# Nanobody mutations against a Bacillaceae 3-oxoacyl-[acyl-carrier protein] reductase

Target sequence: MVDHTEEEWEQMIKGNLDAVFHLLKLTVPAMRSQQFGRIVNYGFQSANTAAGWINRAAFSAAKVGLVSLTKSIAYEEAEHGITANMVCPGDIIGEMKEATILESRKKHDPYTPIGRSGTGEDIARMVLFFCENKSDMITGTVVDVNGGLDVIHQQRK

Starting nanobody (numbered sequentially, not by an antibody scheme): QVQLVESGGGSVQAGGSLRLSCAASGSIFRILVMGWYRQAPGKQRELVAAIFLADVTFYADFVKGRFTISRDNAKNTVYLQMNSLKPEDTAVYYCKAFGITRENLDSIDYYWGQGTQVTVSS

In silico complex, binder last:
């Protein structure tokens, strides 16, 4: 953390928390007017438990703050037919964001419990589900979509 | 870096029309949202209109069909066609954009233009 420059800190807060706040201020009034909205924010693996990230403290701090903001909006705006949720992918390298599940199944990933890398399709399917009209009961939820990463309490060896 | 340049402001009589433009330039990978805000003297800056990907638009209630927002994705430019202008539309109009740069694909940044004056006379 102490090796972060002040500019790196500010950039991570601006891009991962402040920008979302500003987009919500732009979009929520329209959602209220139509009495319908679906907000899906992106987190990171284990953001809901306030996980840190080695060498990325500013990014993880911003995303943990976004967890709290997501839950606040979810509660406050529920009466207006608006839901707010967060999807937390595992590691998806930029090119894999455009890969299909079928493509990912052709490659073994020994670090993911289900045996394959996450893809943009994995995330998109969750986003679409949250956006359905019938998904109104689901709000304030933070979901990991990572194939079982970090679900086990690590025992000391 | 990213720069937003507004143009098209000026003076017009009530009932007249103006067309504002805002061009984005710099190291932009993708612009997600562009919009217009305005600020009259002694008042807070307020949203006028915004356009999202897929050309989904939003208008403030005071617009009431008088203004139309559009964009040219190839030029990273947003337009605000303002018709039936009223003296109460007098303000500095600011362009705002939300985008992703090529240097940081996992973060959204936002940018403001310098503002352009719109003056509507009785």
């Amino acid at each position: 953390m102490v090796d972060h420059t002040e500019e790196e800190w500010e950039q991570m807060i601006k891009g991962n928390l402040d920008a979302v706040f500003h987009l919500l201020k732009l979009t929520v009034p329209a959602m209220r007017s139509q009495q319908f909205g679906r907000i899906v924010n992106y987190g990171f693996q284990s953001a809901n438990t306030a996980a840190g990230w080695i060498n990325r403290a500013a990014f993880s701090a911003a995303k943990v703050g976004l967890v709290s903001l997501t839950k606040s909006i979810a509660y406050e705006e529920a009466e207006h037919g608006i839901t707010a949720n967060m999807v937390c992918p595992g590691d998806i390298i930029g090119e894999m964001k455009e890969a299909t599940i079928l493509e990912s199944r052709k490659k073994h990933d020994p670090y993911t419990p289900i045996g394959r890398s996450g893809t943009g399709e994995d995330i998109a399917r969750m986003v679409l589900f949250f956006c359905e009209n019938k998904s109104d009961m689901i709000t304030g939820t933070v979901v990991d979509v990572n194939g079982g990463l970090d679900v086990i309490h690590q025992q000391r060896k | 870096q990213v720069q937003l340049v507004e143009s098209g402001g000026g003076s017009v009589q009530a009932g007249g029309s103006l067309r504002l433009s805002c061009a984005a330039s710099g190291s932009i990978f993708r612009i997600l949202v562009m919009g217009w805000y305005r600020q009259a003297p002694g008042k807070q800056r307020e949203l006028v209109a915004a356009i999202f990907l897929a050309d989904v638009t939003f208008y403030a209630d005071f617009v009431k069909g008088r203004f139309t927002i559009s964009r040219d994705n190839a030029k990273n430019t947003v337009y605000l066609q303002m018709n039936s202008l009223k003296p109460e539309d007098t303000a500095v109009y600011y362009c705002k954009a939300f985008g992703i740069t090529r240097e940081n694909l996992d973060s959204i940044d936002y940018y403001w233009g310098q503002g352009t004056q719109v003056t509507v006379s009785s």

All structures and effects here come from computation, and none has been measured experimentally.

## K96R

Binder K96 sits in CDR3 and has no contacts we can assign, because the starting design cannot be placed reliably on the target.

K96R in the binder is predicted to strengthen binding, and this mutant becomes the current lead. The nanobody now has a defined pose, with R96 against target H22. Arginine keeps the positive charge but ends in a broad, flat group, which probably sits better against the histidine ring.

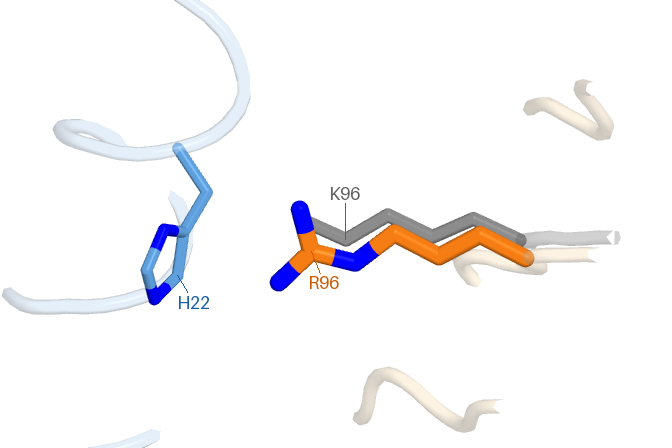
K96R beside target H22, with the old side chain in gray, the new one in orange and the target in blue. In every panel, a dashed line is a polar contact in that particular model; the text follows the consensus of the predictions, so the two can differ.

## F98L and N104F

Both mutations are in CDR3. Binder F98 rests on target H22 and L23, while binder N104 only grazes target Q11 and M12.

The pair is a large predicted loss for binding, leaving no dependable pose. Leucine is still hydrophobic but may not cover H22 and L23 as a flat ring does. The bulky new F104 could also be responsible.

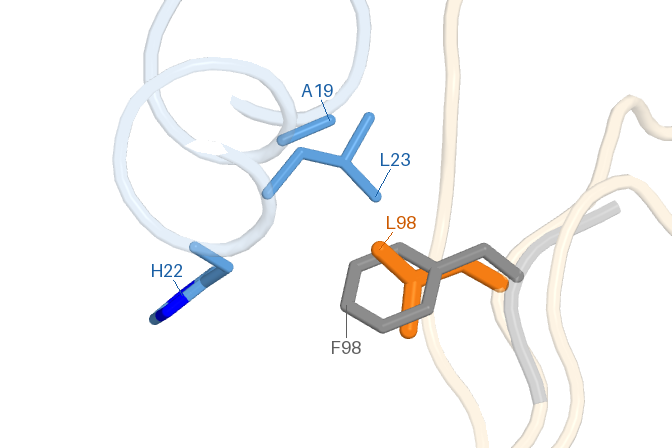
F98L laid onto the earlier design's pose, with target A19, H22 and L23.

## F98D and S107L

This mutant changes binder F98, on target H22 and L23, along with CDR3 residue S107, which lies against target G15.

In the model, it engages the target far less strongly than the current lead, and its placement becomes uncertain. Aspartate would put a charge against a hydrophobic leucine, and L107 may be too large for a spot so near the target backbone. Either could be enough.

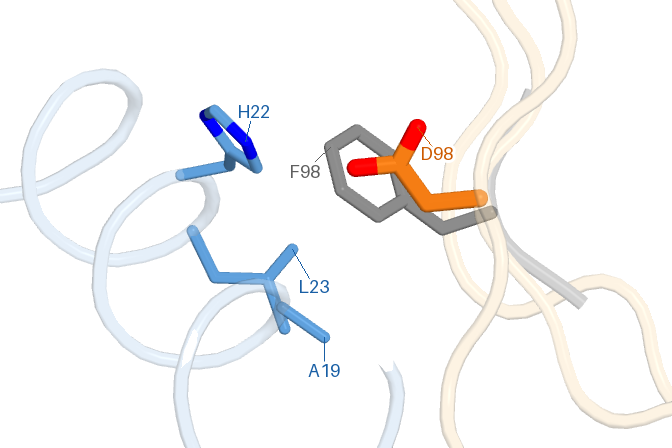
F98D superimposed on the earlier design's pose, with target A19, H22 and L23.

## Y110S

Binder Y110, in CDR3, lies across K14, D18, A19 and H22 of a target helix and hydrogen-bonds to H22.

The likely effect of Y110S is much weaker predicted binding, with no convincing pose left. As this is a single mutation, we can assign the loss to position 110. Serine keeps a hydroxyl, but presumably has neither the reach for H22 nor the surface to cover the helix.

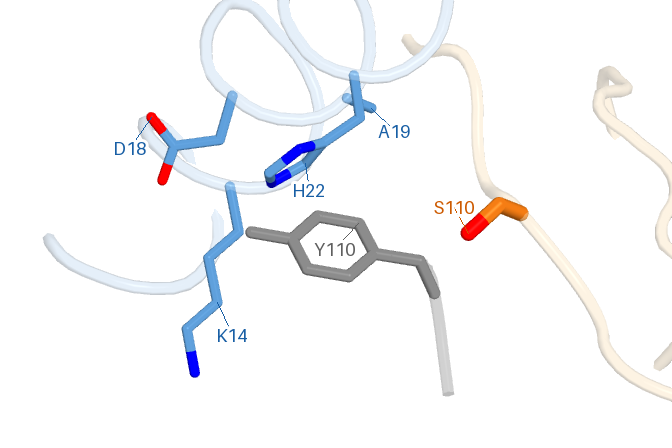
Y110S with target K14, D18, A19 and H22.

## F52L, F98L and Y110M

Here binder aromatics give way to nonaromatic hydrophobic residues. F52 in CDR2 contacts target L26 and T27, F98 contacts H22 and L23, and Y110 spans the stretch from K14 to H22.

These mutations sharply weaken computed binding, and the nanobody no longer settles in a clear position. Hydrophobicity alone seems insufficient for at least one of these sites, though we cannot tell which.

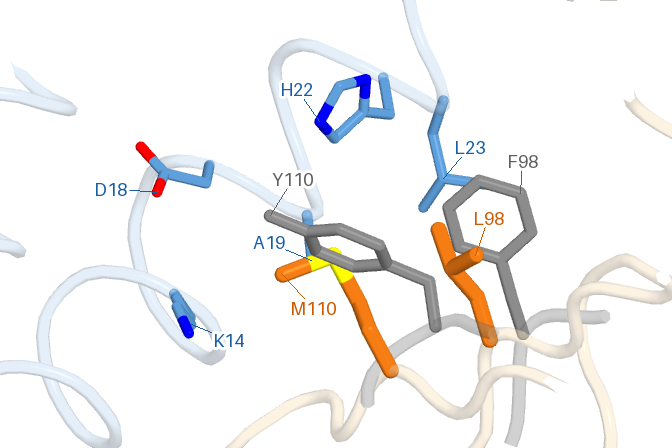
Y110M and F98L with target K14, D18, A19, H22 and L23.

## I108H

Binder I108, in CDR3, sits against the small methyl side chain of target A19.

I108H is a major loss for predicted binding, and the pose becomes unreliable. A plausible reading is that this spot suits a nonpolar, aliphatic partner. Histidine has a different shape and brings polar nitrogens that alanine's side chain cannot satisfy.

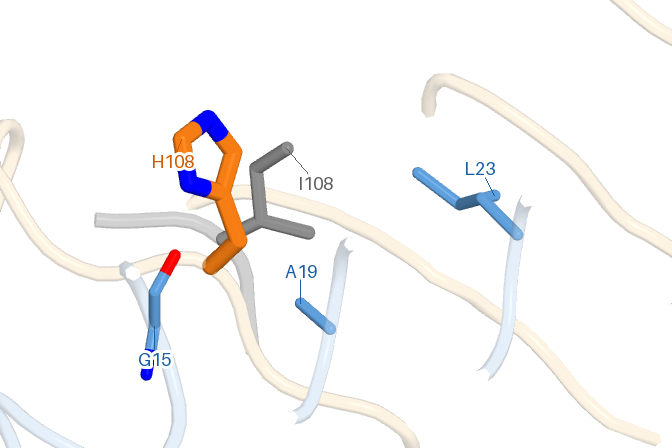
I108H laid onto the earlier design's pose, with target G15, A19 and L23.

## F98S and Y110W

Binder F98 shrinks and Y110 grows. The original rings both contact target H22, with F98 also reaching L23 and Y110 reaching K14, D18 and A19.

This variant is expected to engage the target much less strongly than the current lead, and no trustworthy pose emerges. Serine probably leaves L23 poorly covered, while tryptophan lacks tyrosine's hydroxyl and needs more room. Because F98 changes too, this is not a clean test of tryptophan.

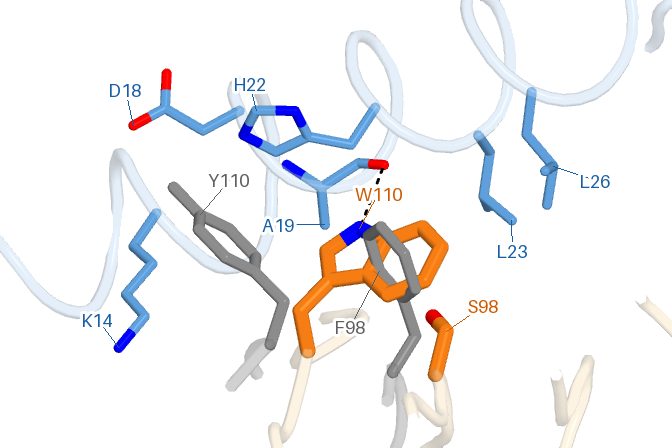
Y110W and F98S with target K14, D18, A19, H22, L23 and L26.

## F58N and L105I

Binder F58, in CDR2, rests against target T27 and A30. L105, in CDR3, has no consistent target contact.

The predicted effect is that binding gets stronger, so both mutations enter the current lead. N58 hydrogen-bonds to the backbone of target L26, and I105 still has no steady partner. Binder F98 also picks up L26 as binder A50 loses its packing there. An amide that can pair with the backbone may suit this site better than a ring, although F58N is not tested alone.

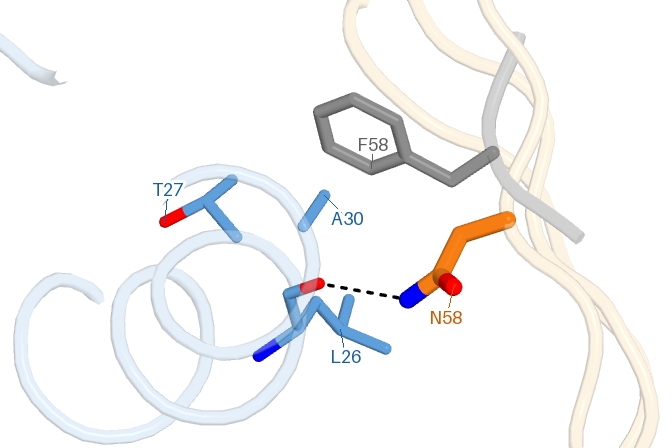
F58N with target L26, T27 and A30.

## R96K and D106S

Binder R96, which now both contacts and hydrogen-bonds to target H22, reverts to lysine. D106, in CDR3, only brushes target N16 and K97.

The combination is roughly binding-neutral in the prediction, and the current lead stays. K96 keeps just a light contact with H22, but S106 makes a backbone hydrogen bond to target K63, and binder R102 forms a salt bridge with target E98. These gains may offset the loss at H22. Arginine at 96 is evidently not essential to the modelled pose in this background.

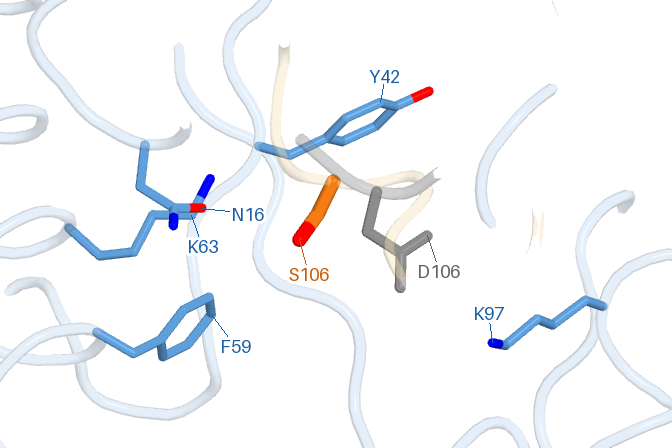
D106S with target N16, Y42, F59, K63 and K97.

## F98S and D106E

Binder F98 now contacts target H22, L23 and L26, while D106 remains lightly against target N16 and K97.

Together, F98S and D106E are a heavy predicted loss for binding, with no well-defined pose. D106E keeps the charge and adds only a methylene, so removing the ring from a largely hydrophobic patch is the likelier cause, though it is not isolated.

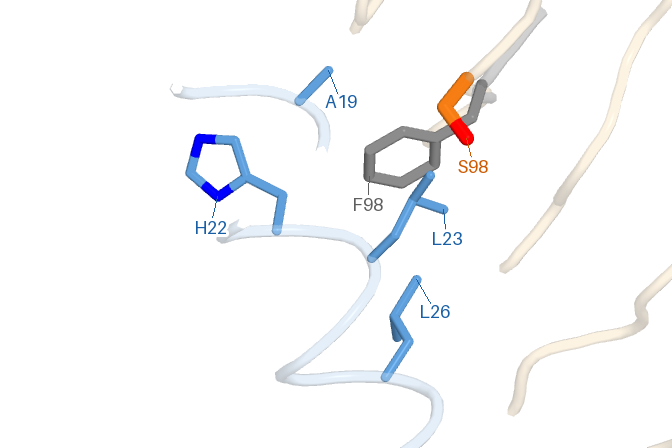
F98S placed on the earlier design's pose, with target A19, H22, L23 and L26.

## A50V and S107G

Binder A50, in CDR2, just reaches target L26. S107 lies against target G15 and at this stage hydrogen-bonds to N16.

The modelled variant engages the target more strongly than the current lead and replaces it. V50 touches L26 only lightly, G107 skims G15 and N16, and binder N58 loses its backbone hydrogen bond to L26. These contacts do not explain the gain. Glycine might let CDR3 adopt a more comfortable shape against the helix.

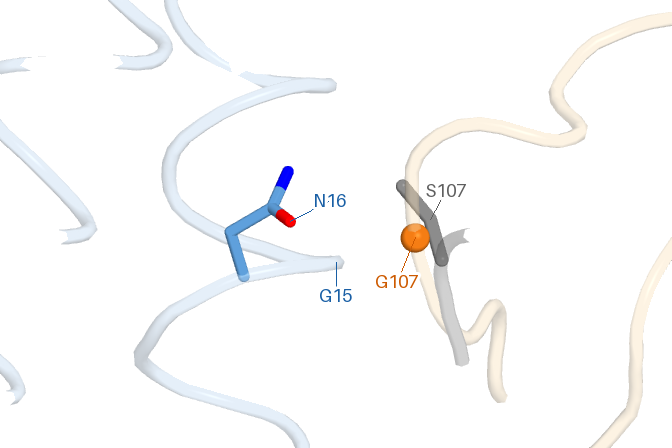
S107G with target G15 and N16.

## N104D and Y111V

In CDR3, binder N104 has a marginal contact with target M12, and Y111 has no persistent contact.

The computed effect is stronger binding, and both mutations are carried forward. D104 forms a salt bridge with target K97, V111 grazes target K14, and the unchanged binder D109 gains a salt bridge with K14. Pairing acids with these lysines is a reasonable explanation, but either mutation could be helping the loop into place.

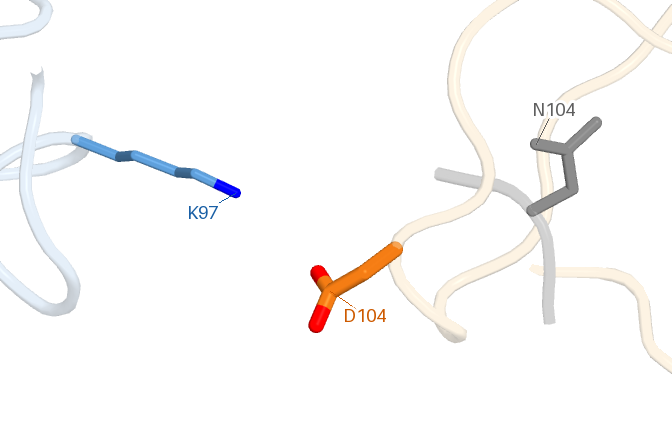
N104D with target K97, with the old binder laid onto the new pose.

## V50A, G99L and I100L

Binder V50, by now packed against target L26, returns to alanine. CDR3 residues G99 and I100 make no lasting contact with the target.

This set is predicted to strengthen binding and becomes the current lead. A50 still contacts L26, and binder N58 recovers its hydrogen bond to the L26 backbone, while binder V33 loses contact with target L23. Neither new leucine engages the target consistently, so any contribution is probably through loop shape. The N58 bond disappears with V50 and returns with A50, suggesting that the smaller residue leaves room for it.

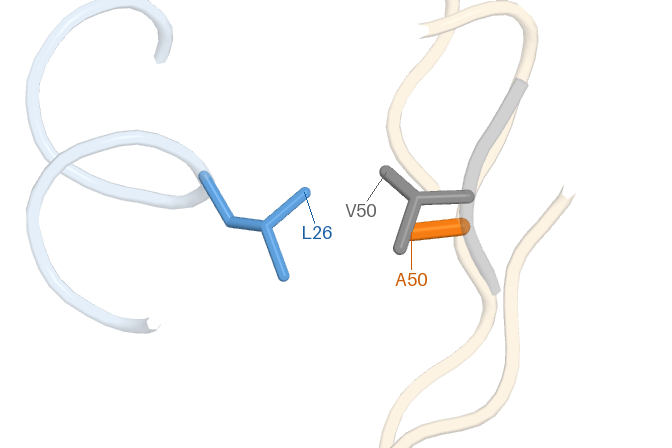
V50A with target L26.

## F98R and G107D

Binder F98 lies on target H22 and L23, and G107 now hydrogen-bonds to target N16 through its backbone.

The pair is a severe loss for computed binding, and the model cannot place the nanobody with any certainty. Arginine brings charge to the L23 patch, and aspartate adds bulk and charge where the loop runs close to the helix. Their effects cannot be separated.

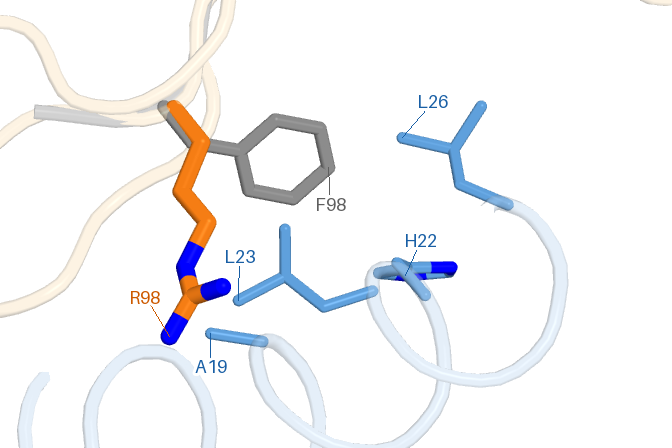
F98R overlaid on the earlier design's pose, with target A19, H22, L23 and L26.

## E103D, G107A and Y110R

Binder E103, in CDR3, sits near the like-charged target E98, and G107 bonds to N16. Y110 covers K14, D18, A19 and H22, hydrogen-bonds to H22 and makes a backbone hydrogen bond with K14.

This variant is predicted to engage the target far less strongly than the current lead, although it keeps a pose. D103 no longer sits by E98, A107 touches G15 in place of the N16 bond, and R110 retains only packing with A19 and H22. Binder V33 regains L23, but binder R96 loses its packing on H22, and the salt bridges from binder D106 to target R56 and binder D109 to target K14 both go. These losses probably outweigh any relief of charge repulsion.

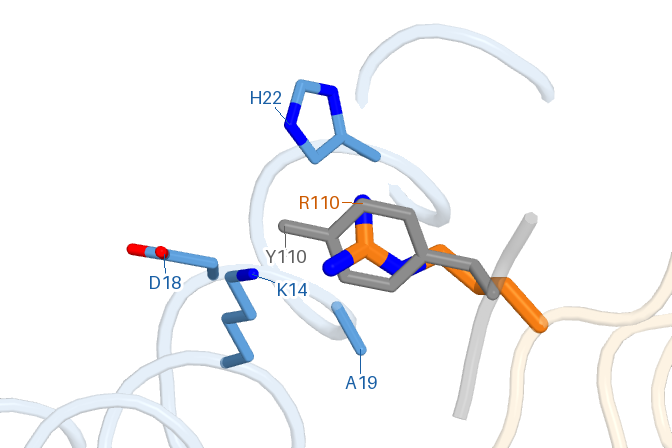
Y110R with target K14, D18, A19 and H22.

## G107D and Y110T

This mutant changes binder G107, with its backbone bond to target N16, and Y110, with its contacts from K14 to H22.

The expected effect is far weaker binding, with no credible pose, so the current lead stands. Threonine, like serine, is probably too short to replace tyrosine, and D107 may crowd the helix as well.

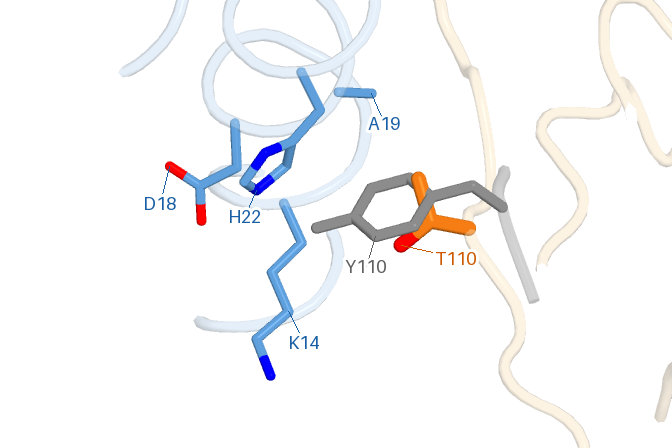
Y110T with target K14, D18, A19 and H22.

## N58S, F98L and D109S

Binder N58 bonds to the backbone of target L26, F98 contacts target H22 and L23, and D109 in CDR3 pairs with target K14.

These mutations greatly weaken predicted binding and leave the pose unresolved. S58 may fall short of the backbone, L98 lacks the ring, and S109 cannot form a salt bridge, so the blame could be shared.

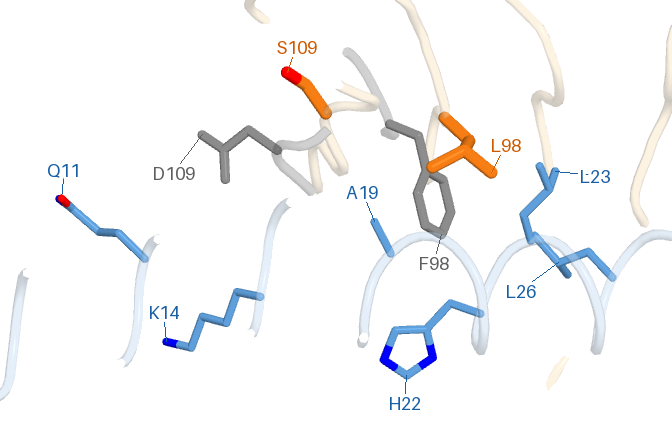
F98L and D109S with target Q11, K14, A19, H22, L23 and L26.

## The final design

The best design overall comes from the V50A, G99L and I100L mutant. Relative to the start, it carries F58N, K96R, G99L, I100L, N104D, L105I, S107G and Y111V. It has far stronger predicted binding and a confidently modelled interface.

Final sequence: QVQLVESGGGSVQAGGSLRLSCAASGSIFRILVMGWYRQAPGKQRELVAAIFLADVTNYADFVKGRFTISRDNAKNTVYLQMNSLKPEDTAVYYCRAFLLTREDIDGIDYVWGQGTQVTVSS

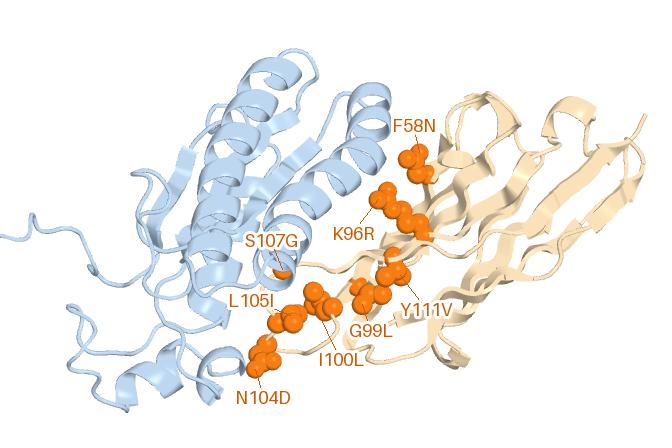
The whole final complex, with the target in pale blue, the binder in pale orange and side chains that differ from the start as orange spheres.

## What this target wants from a binder

The predictions favor covering the target's helical surface from K14 to T27 with aromatic and aliphatic side chains. Binder Y110, across K14, D18, A19 and H22, and I108, on A19, have the clearest support, since a single mutation at either is very costly in the model. F98 belongs with them on H22 and L23: every mutant replacing it fares much worse, though always with other changes present. R96 adds contact with H22, while framework L47, A50 and F52 gather around target L26.

Around this core, the modelled interface favors a backbone-bonding amide at binder 58, a small residue at 107 (glycine in the best design), and acids at 106 and 109 facing target R56 and K14. The salt bridge from binder D104 to target K97 is not among the final contacts, so its role is less certain. Binder E103 remains near target E98, and no mutant tests that repulsion alone.

The predictions argue against small or charged replacements for F98 and Y110, histidine at 108, and bulk or charge at 107. Even leucine at 98 should not be assumed to stand in for the ring.